The target was a DUF488 family protein from Gammaproteobacteria.

Target sequence: MKHKIAIKWIYAAKDEQDGTRILVDRILPHGRDLHDLGVHTWYQQASPSTALKRQLTKGQLDWKNFAHSYREELHQQPKKLLALMEVAEQGNLTLLTADREPEQSWLPLLKDLLEARIKNIATSRSSH

Starting nanobody, numbered sequentially along the chain: EVQLVESGGGLVQAGGSLRLSCVASGITGKLKHVAWYRQPPGNERDWVATIIYSLTSYADSVKGRFTVSRDNAKNTLYLQMNSLEPEDTATYYCWDLPRPIWGQGTLVTVSS

The predicted pose of the binder on its target:
């Protein structure tokens, strides 16, 4: 990939290398704060379903099964990733979350899937 | 340098429709990040909608009623506002990130 995809806590310091800054949580904490936080937009469509998150927080799924189910949710609805993929193809993309521990959240799963899909497109464009 | 100018505001009755325009200069590229904000009288600015390439996103209060779009041939961005309510009364701004200042905006007044 020509550009990078990063993960940050929404209140972490901004960096010019962040590129496009998109909040991906299902719940938008404060609509007015997007401008002050330097958040380009909120895009919740790729977040885990409410049901899946609830099962994880209630201990009805362990992390391995949660991650598997989340990947399956996105495989069944691939259009949800297309807009984020376009942003990442055009420049750096930083996925933002209100989770204080972004690298221990679900965001690495989204990042890895985006990177894999972009790699697949590049491979398909070079095949013939 | 990017410059965005809003137009199309006016007085409209509740339930009506209005289309705002945002004319862009110097924006030709792949990293076009345009947002619509609104400032109700006596209140702070609220985010309304964003378009980044094909990605569109909306505040919950306007979902299903407002549509943001781009016309590349005219270098113009639009905010189509349907089913307008008195609570939509505000000065509307378009904004390209990062931008150092807000422009004049365009006033929308929705009468009951």
């Amino acid at each position: 990939m020509k550009h990078k995809i990063a993960i940050k806590w929404i209140y972490a310091a901004k960096d010019e290398q962040d590129g496009t800054r998109i909040l991906v949580d299902r719940i938008l904490p404060h609509g007015r704060d997007l401008h002050d936080l330097g958040v380009h937009t909120w895009y919740q469509q790729a977040s885990p379903s409410t049901a899946l998150k609830r099962q994880l927080t209630k201990g009805q799924l362990d992390w391995k099964n949660f991650a598997h189910s989340y990947r399956e949710e996105l495989h069944q609805q691939p259009k949800k990733l297309l807009a984020l993929m376009e942003v990442a193809e055009q420049g750096n993309l930083t996925l933002l979350t209100a989770d204080r521990e972004p690298e221990q959240s679900w965001l690495p799963l989204l990042k890895d899937l985006l990177e894999a899909r972009i790699k697949n497109i590049a491979t398909s464009r070079s095949s013939h | 340098e990017v410059q965005l100018v809003e137009s199309g505001g006016g007085l409209v009755q509740a339930g009506g429709s209005l289309r705002l325009s945002c004319v862009a200069s110097g924006i030709t590229g792949k990293l076009k990040h345009v947002a619509w904000y609104r400032q109700p009288p006596g209140n702070e600015r609220d985010w309304v909608a964003t378009i980044i390439y094909s990605l569109t996103s909306y505040a919950d209060s306007v979902k299903g009623r407002f549509t943001v779009s781009r016309d590349n041939a005219k270098n113009t961005l639009y905010l189509q506002m349907n089913s307008l309510e008195p609570e939509d009364t505000a000065t509307y701004y378009c904004w390209d990130l990062p931008r150092p200042i807000w422009g004049q905006g365009t006033l929308v007044t929705v009468s009951s």

All structures and binding outcomes described here were computed, and none was measured.

The first design carried Leu97Ser in the binder's CDR3 and was predicted to bind more tightly than the starting nanobody. Leucine had rested against target His40, whereas serine only grazed it, suggesting that a bulky hydrophobic group was unnecessary beside this polar ring. The design became the reference, the best so far and the basis for further replacements.

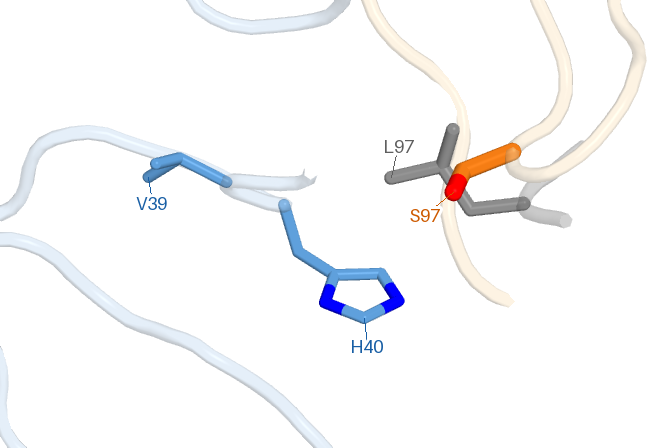
Leu97Ser beside target Val39 and His40, with the old side chain in gray, the new one in orange and target residues in blue. Each close-up shows one of several predicted models, with close polar atoms joined by dashes; the text counts only contacts that most of the models share.

With Ile52Phe in CDR2, computed binding went down sharply. Isoleucine had lain against target His40 and Thr41, but the variant could not be placed reliably on the target. The rigid aromatic ring was probably too large for the space available, and Ile52 was retained.

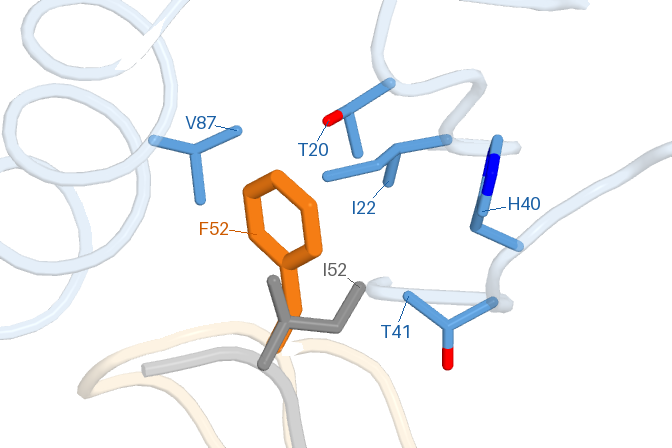
Ile52Phe laid onto the reference pose, with target Thr20, Ile22, His40, Thr41 and Val87.

Ile52Val, at the same position, was predicted to strengthen binding. Valine preserved the contacts with target His40 and Thr41, although binder Leu55 lost a contact with target Val87 that had appeared with Ser97. One carbon smaller but still branched and nonpolar, valine may have fitted a tight space more comfortably. It was carried forward.

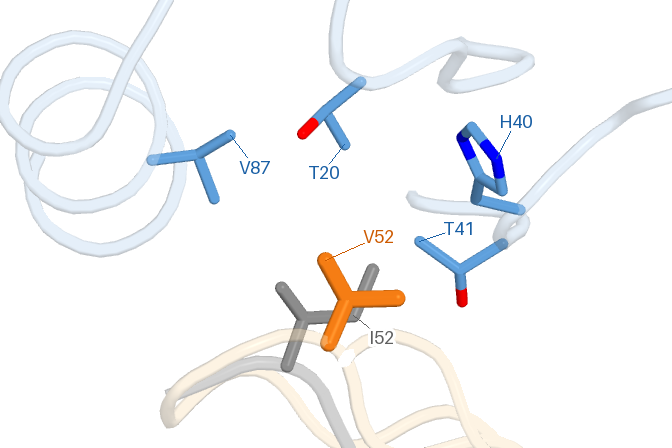
Ile52Val with target Thr20, His40, Thr41 and Val87.

The design bearing Leu55Asp in CDR2 was expected to be a far weaker binder than the reference. Leucine had made nonpolar contacts with target Tyr43 and Ala83; with aspartate, no dependable binding arrangement emerged. Stripping water from a carboxylate to set it against this hydrophobic patch was probably costly. The replacement was dropped.

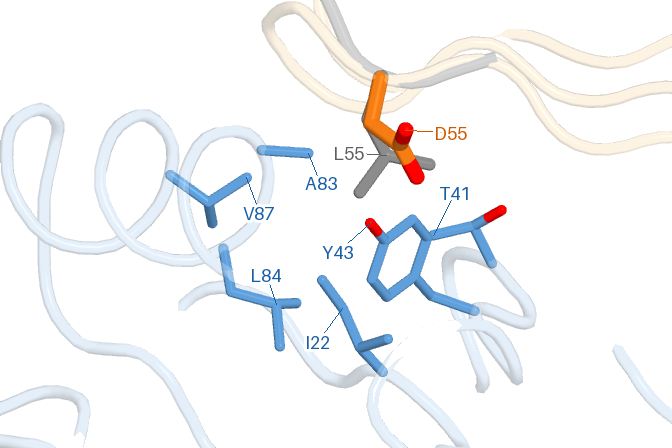
Leu55Asp superimposed on the reference pose, among target Ile22, Thr41, Tyr43, Ala83, Leu84 and Val87.

Leu55Ile in CDR2 and Pro100Lys in CDR3 were introduced together, and the design outperformed the reference in silico. Ile55 kept leucine's contacts with target Tyr43 and Ala83 and also reached Thr41. Neither proline nor lysine at binder position 100 touched the target consistently. Closer packing at position 55 was a plausible cause, but this comparison could not separate the two replacements. Both were kept.

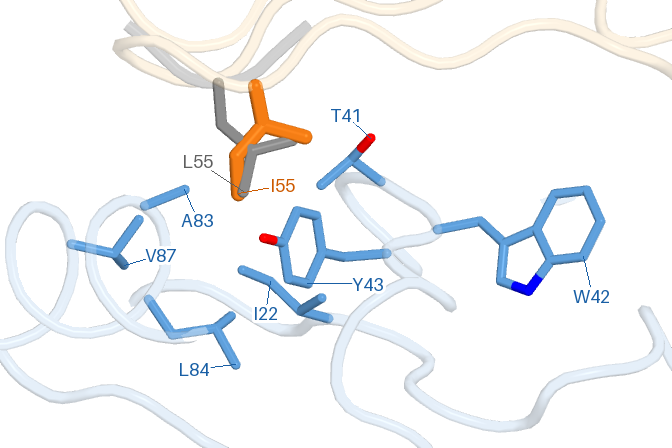
Leu55Ile with nearby target residues, including Thr41, Tyr43 and Ala83.

After Lys32Asp in CDR1, computed binding went up. Neither side chain had a stable contact with the target, so the contacts did not explain the gain. Reversing the charge might have affected loop conformation or longer-range electrostatics. This design became the reference.

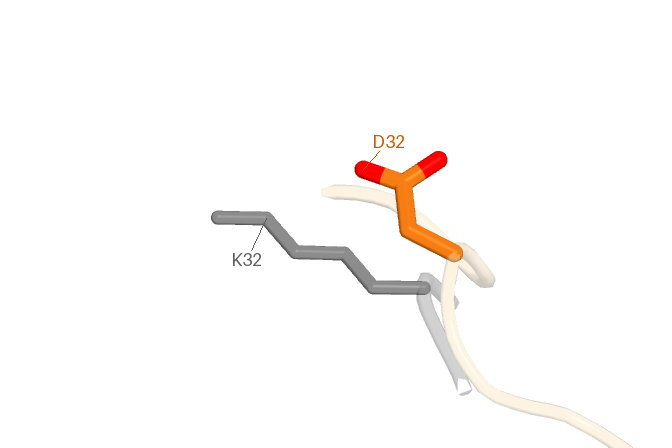
Lys32Asp, with no target residue near enough to be drawn.

The next design combined His33Asn in CDR1 with Tyr53Thr in CDR2 and was predicted to bind more weakly. His33 had hydrogen-bonded to target Thr20 and leaned on His40, both of which asparagine scarcely reached. Tyr53 had covered Val87 and Gln90 on a target helix, whereas threonine touched Glu86 and hydrogen-bonded to Gln90. Both smaller side chains gave up packing, and either could have caused the decline. Neither was adopted.

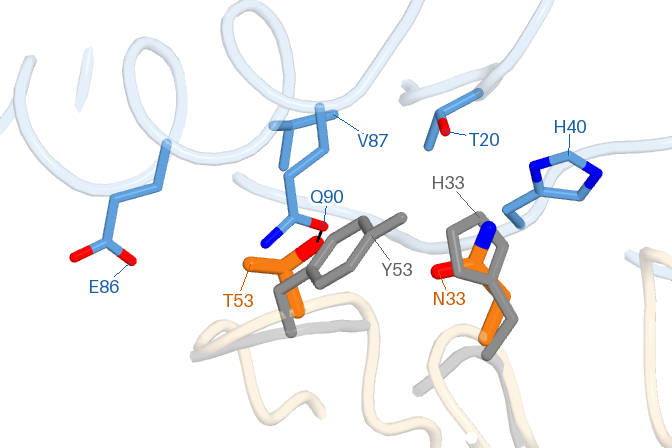
His33Asn and Tyr53Thr with target Thr20, His40, Glu86, Val87 and Gln90.

Ser97Asp in CDR3 was predicted to weaken binding. Where serine had only brushed target His40, aspartate packed against it and formed a hydrogen bond, but binder Thr50 lost its packing against target Thr41. That loss, or the cost of partly burying a charge, may have outweighed the new bond. The reference kept Ser97.

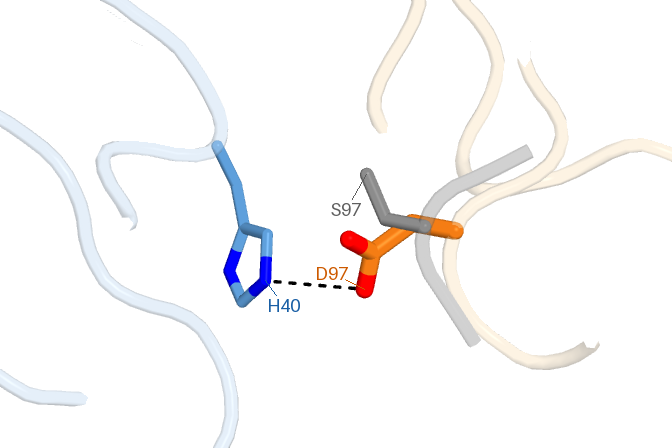
Ser97Asp next to target His40.

Pairing Tyr53Thr with Ser54Val in CDR2 sent computed binding down steeply. Thr53 again exchanged tyrosine's packing against target Val87 and Gln90 for contact with Glu86 and a hydrogen bond to Gln90. Val54 touched target Ala83 and Glu86 but, lacking a hydroxyl, forfeited serine's hydrogen bond to Glu86. Leaving that carboxylate without its partner probably contributed, although Ser54Val was not examined alone. Both replacements were discarded.

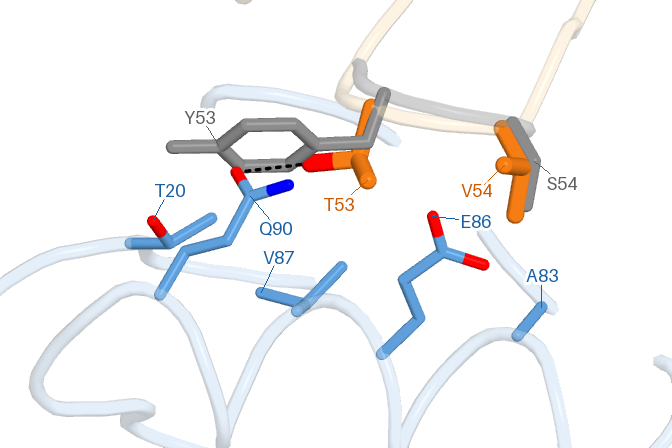
Tyr53Thr and Ser54Val with target Thr20, Ala83, Glu86, Val87 and Gln90.

The Ile55Gly design underperformed the reference in silico by a wide margin. Isoleucine had spanned target Thr41, Tyr43 and Ala83, and without it the binder's placement was uncertain. Glycine presumably left the hydrophobic patch uncovered and may also have loosened CDR2. Ile55 stayed.

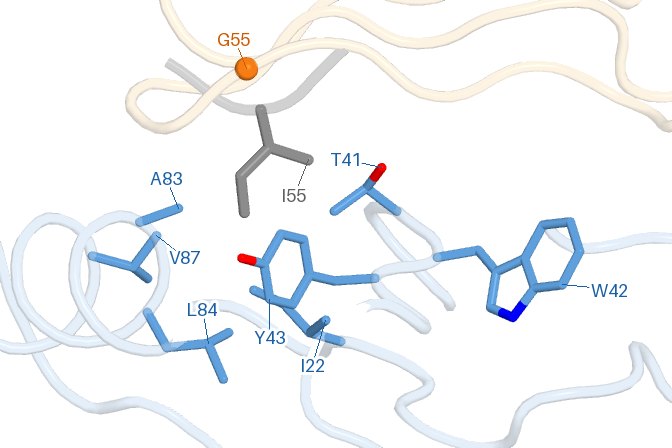
Ile55Gly laid onto the reference pose, with target residues including Thr41, Tyr43 and Ala83.

Ile55His was predicted to weaken binding greatly and was not kept. The contacts of isoleucine with target Thr41, Tyr43 and Ala83 gave way to a complex that could not be modelled with confidence. Bulk alone therefore seemed insufficient here, a flat, polar imidazole being a poor substitute for a branched hydrocarbon.

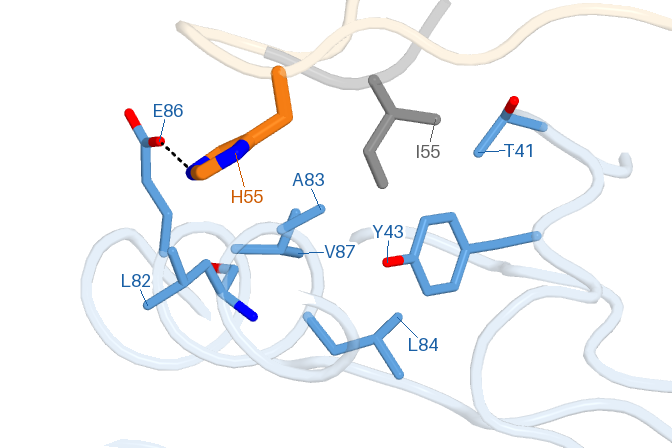
Ile55His among target residues including Thr41, Tyr43, Ala83 and Glu86.

His33Arg in CDR1 gave a design expected to be a stronger binder. Histidine's hydrogen bond to target Thr20 was replaced by bonds to the Gly19 backbone and to His40, while arginine also lay against Thr20 and His40. Its length and flexibility probably allowed a better fit along this polar surface. Arg33 entered the reference.

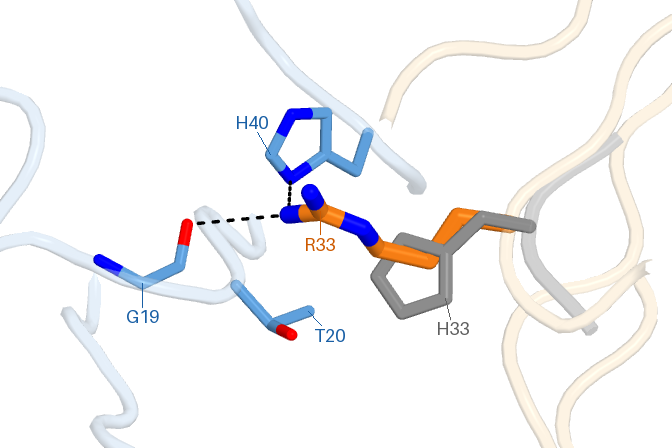
His33Arg with target Gly19, Thr20 and His40.

Lys100Arg in CDR3 left computed binding essentially unchanged. In the current reference, Lys100 formed a salt bridge with target Glu16, and arginine reproduced it. Either positive side chain apparently served, and lysine remained.

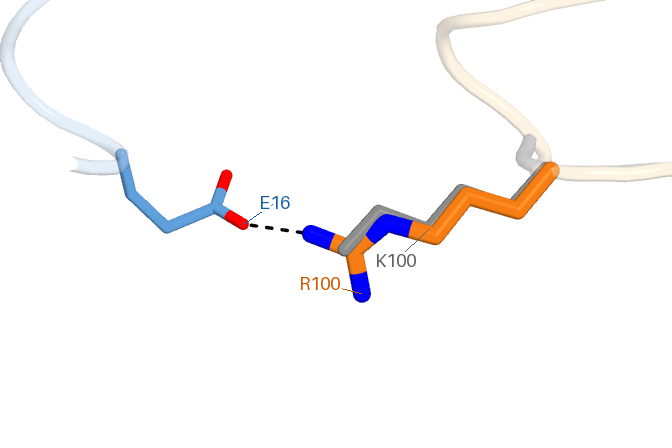
Lys100Arg beside target Glu16.

The Arg33Gln design performed about as well as the reference in silico. Glutamine gave up arginine's hydrogen bonds to target Gly19 and His40, bonded instead to Thr20 and still lay against His40. Binder Ser97 also gained packing against that histidine. These changes may have offset one another, and Arg33 was retained.

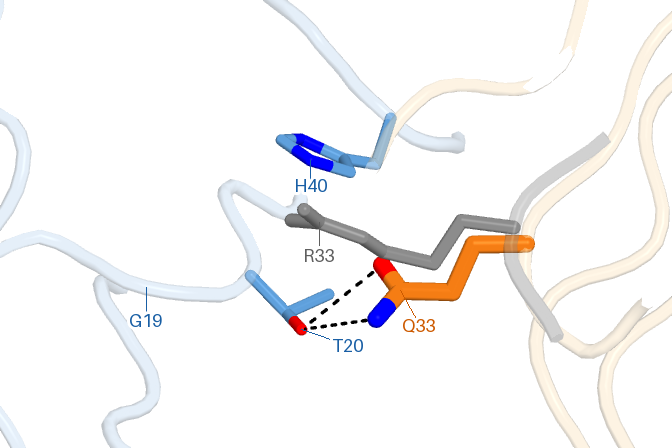
Arg33Gln near target Gly19, Thr20 and His40.

With Arg33Ile, predicted binding held roughly level. Of arginine's contacts, isoleucine preserved only the packing against target His40, to which binder Ser97 now hydrogen-bonded. Neither a positive charge nor side-chain hydrogen bonds thus seemed essential at position 33. Since the original histidine had also packed there, the contacts did not fully explain its poorer showing. The reference was unchanged.

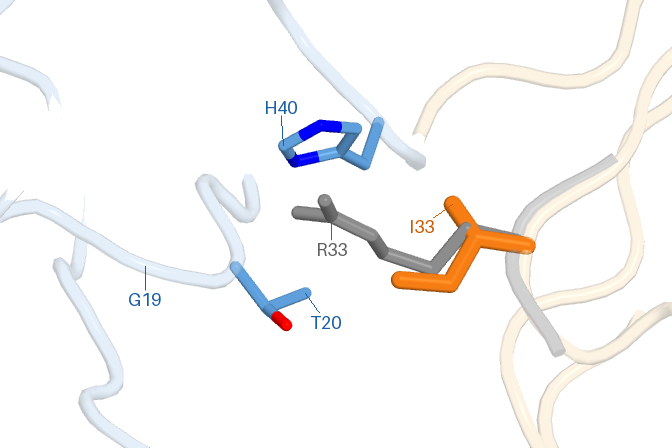
Arg33Ile alongside target Gly19, Thr20 and His40.

The design carrying Tyr53Trp in CDR2 was predicted to bind much more weakly. Tyrosine had rested on target Val87 and Gln90, but tryptophan found no lasting contact. The binder shifted, and its Arg33 lost both the hydrogen bonds to target Gly19 and His40 and the packing against Thr20. The larger indole probably could not be accommodated in the original orientation, and Tyr53 was kept.

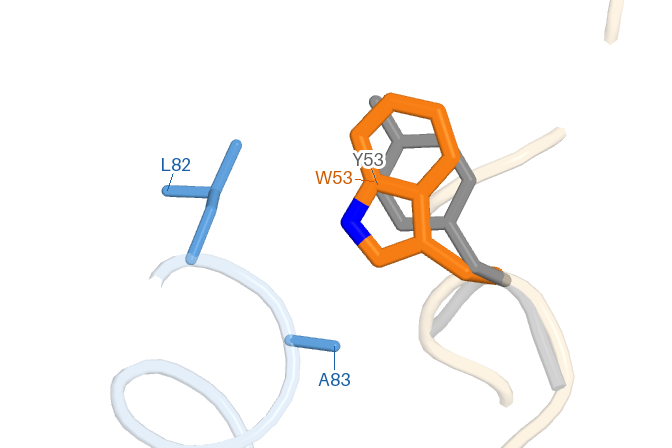
Tyr53Trp with the earlier binder laid onto the new pose, near target Leu82 and Ala83.

Ile55Leu restored the starting residue at this position, and computed binding went down. Both isomers touched target Thr41, Tyr43 and Ala83, so their immediate partners did not explain the difference. Elsewhere, binder Ser97 gained a hydrogen bond to target His40 while binder Arg33 lost its own, and framework Asp46 lost a salt bridge with target Arg32. Isoleucine's branching may have seated the whole binder more favorably. It was retained, and the result supported its contribution to the earlier paired gain.

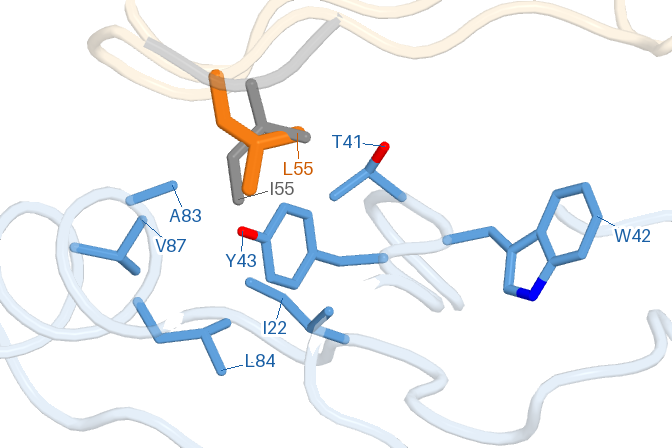
Ile55Leu with surrounding target residues, including Thr41, Tyr43 and Ala83.

The best design overall was the reference established by His33Arg, which carried Lys32Asp, His33Arg, Ile52Val, Leu55Ile, Leu97Ser and Pro100Lys. It was predicted to bind far more tightly than the starting nanobody, and its interface was modelled with confidence.

Final sequence: EVQLVESGGGLVQAGGSLRLSCVASGITGKLDRVAWYRQPPGNERDWVATIVYSITSYADSVKGRFTVSRDNAKNTLYLQMNSLEPEDTATYYCWDSPRKIWGQGTLVTVSS

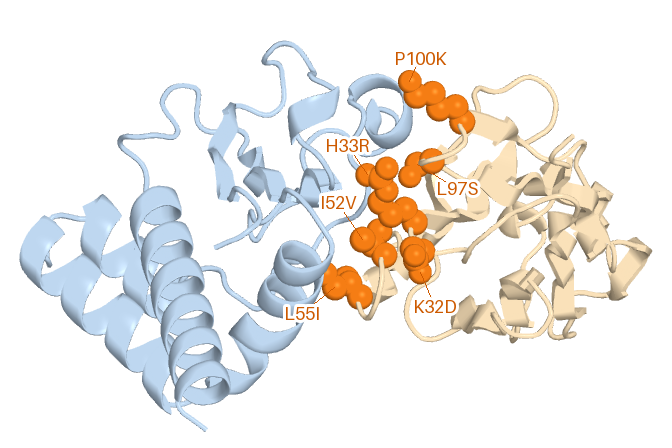
The final complex, with the target in pale blue, the binder in pale orange and side chains that differ from the start as orange spheres.

Taken together, the predictions favored a closely fitted CDR2: a small, branched Val52 against target His40 and Thr41, an aliphatic Ile55 against target Thr41, Tyr43 and Ala83, Tyr53 over target Val87 and Gln90, and probably the Ser54 hydroxyl toward target Glu86. Near target His40, they favored arginine, glutamine or isoleucine at binder position 33 and a small, neutral serine at 97. Aspartate was preferred to lysine at binder position 32, and either lysine or arginine at 100 paired with target Glu16. The remaining contacts came from positions that were never varied: binder Tyr37, Trp95 and Trp102 met target His35, binder Trp47 covered target Leu28, Leu34 and Trp42, and binder Asp46, Thr50 and Ser57 made polar contacts with target Arg32, Thr41 and the Trp42 backbone, respectively. The predictions weighed most heavily against phenylalanine at binder position 52, tryptophan at 53, threonine at 53 combined with valine at 54, and a charged, polar or absent side chain at 55.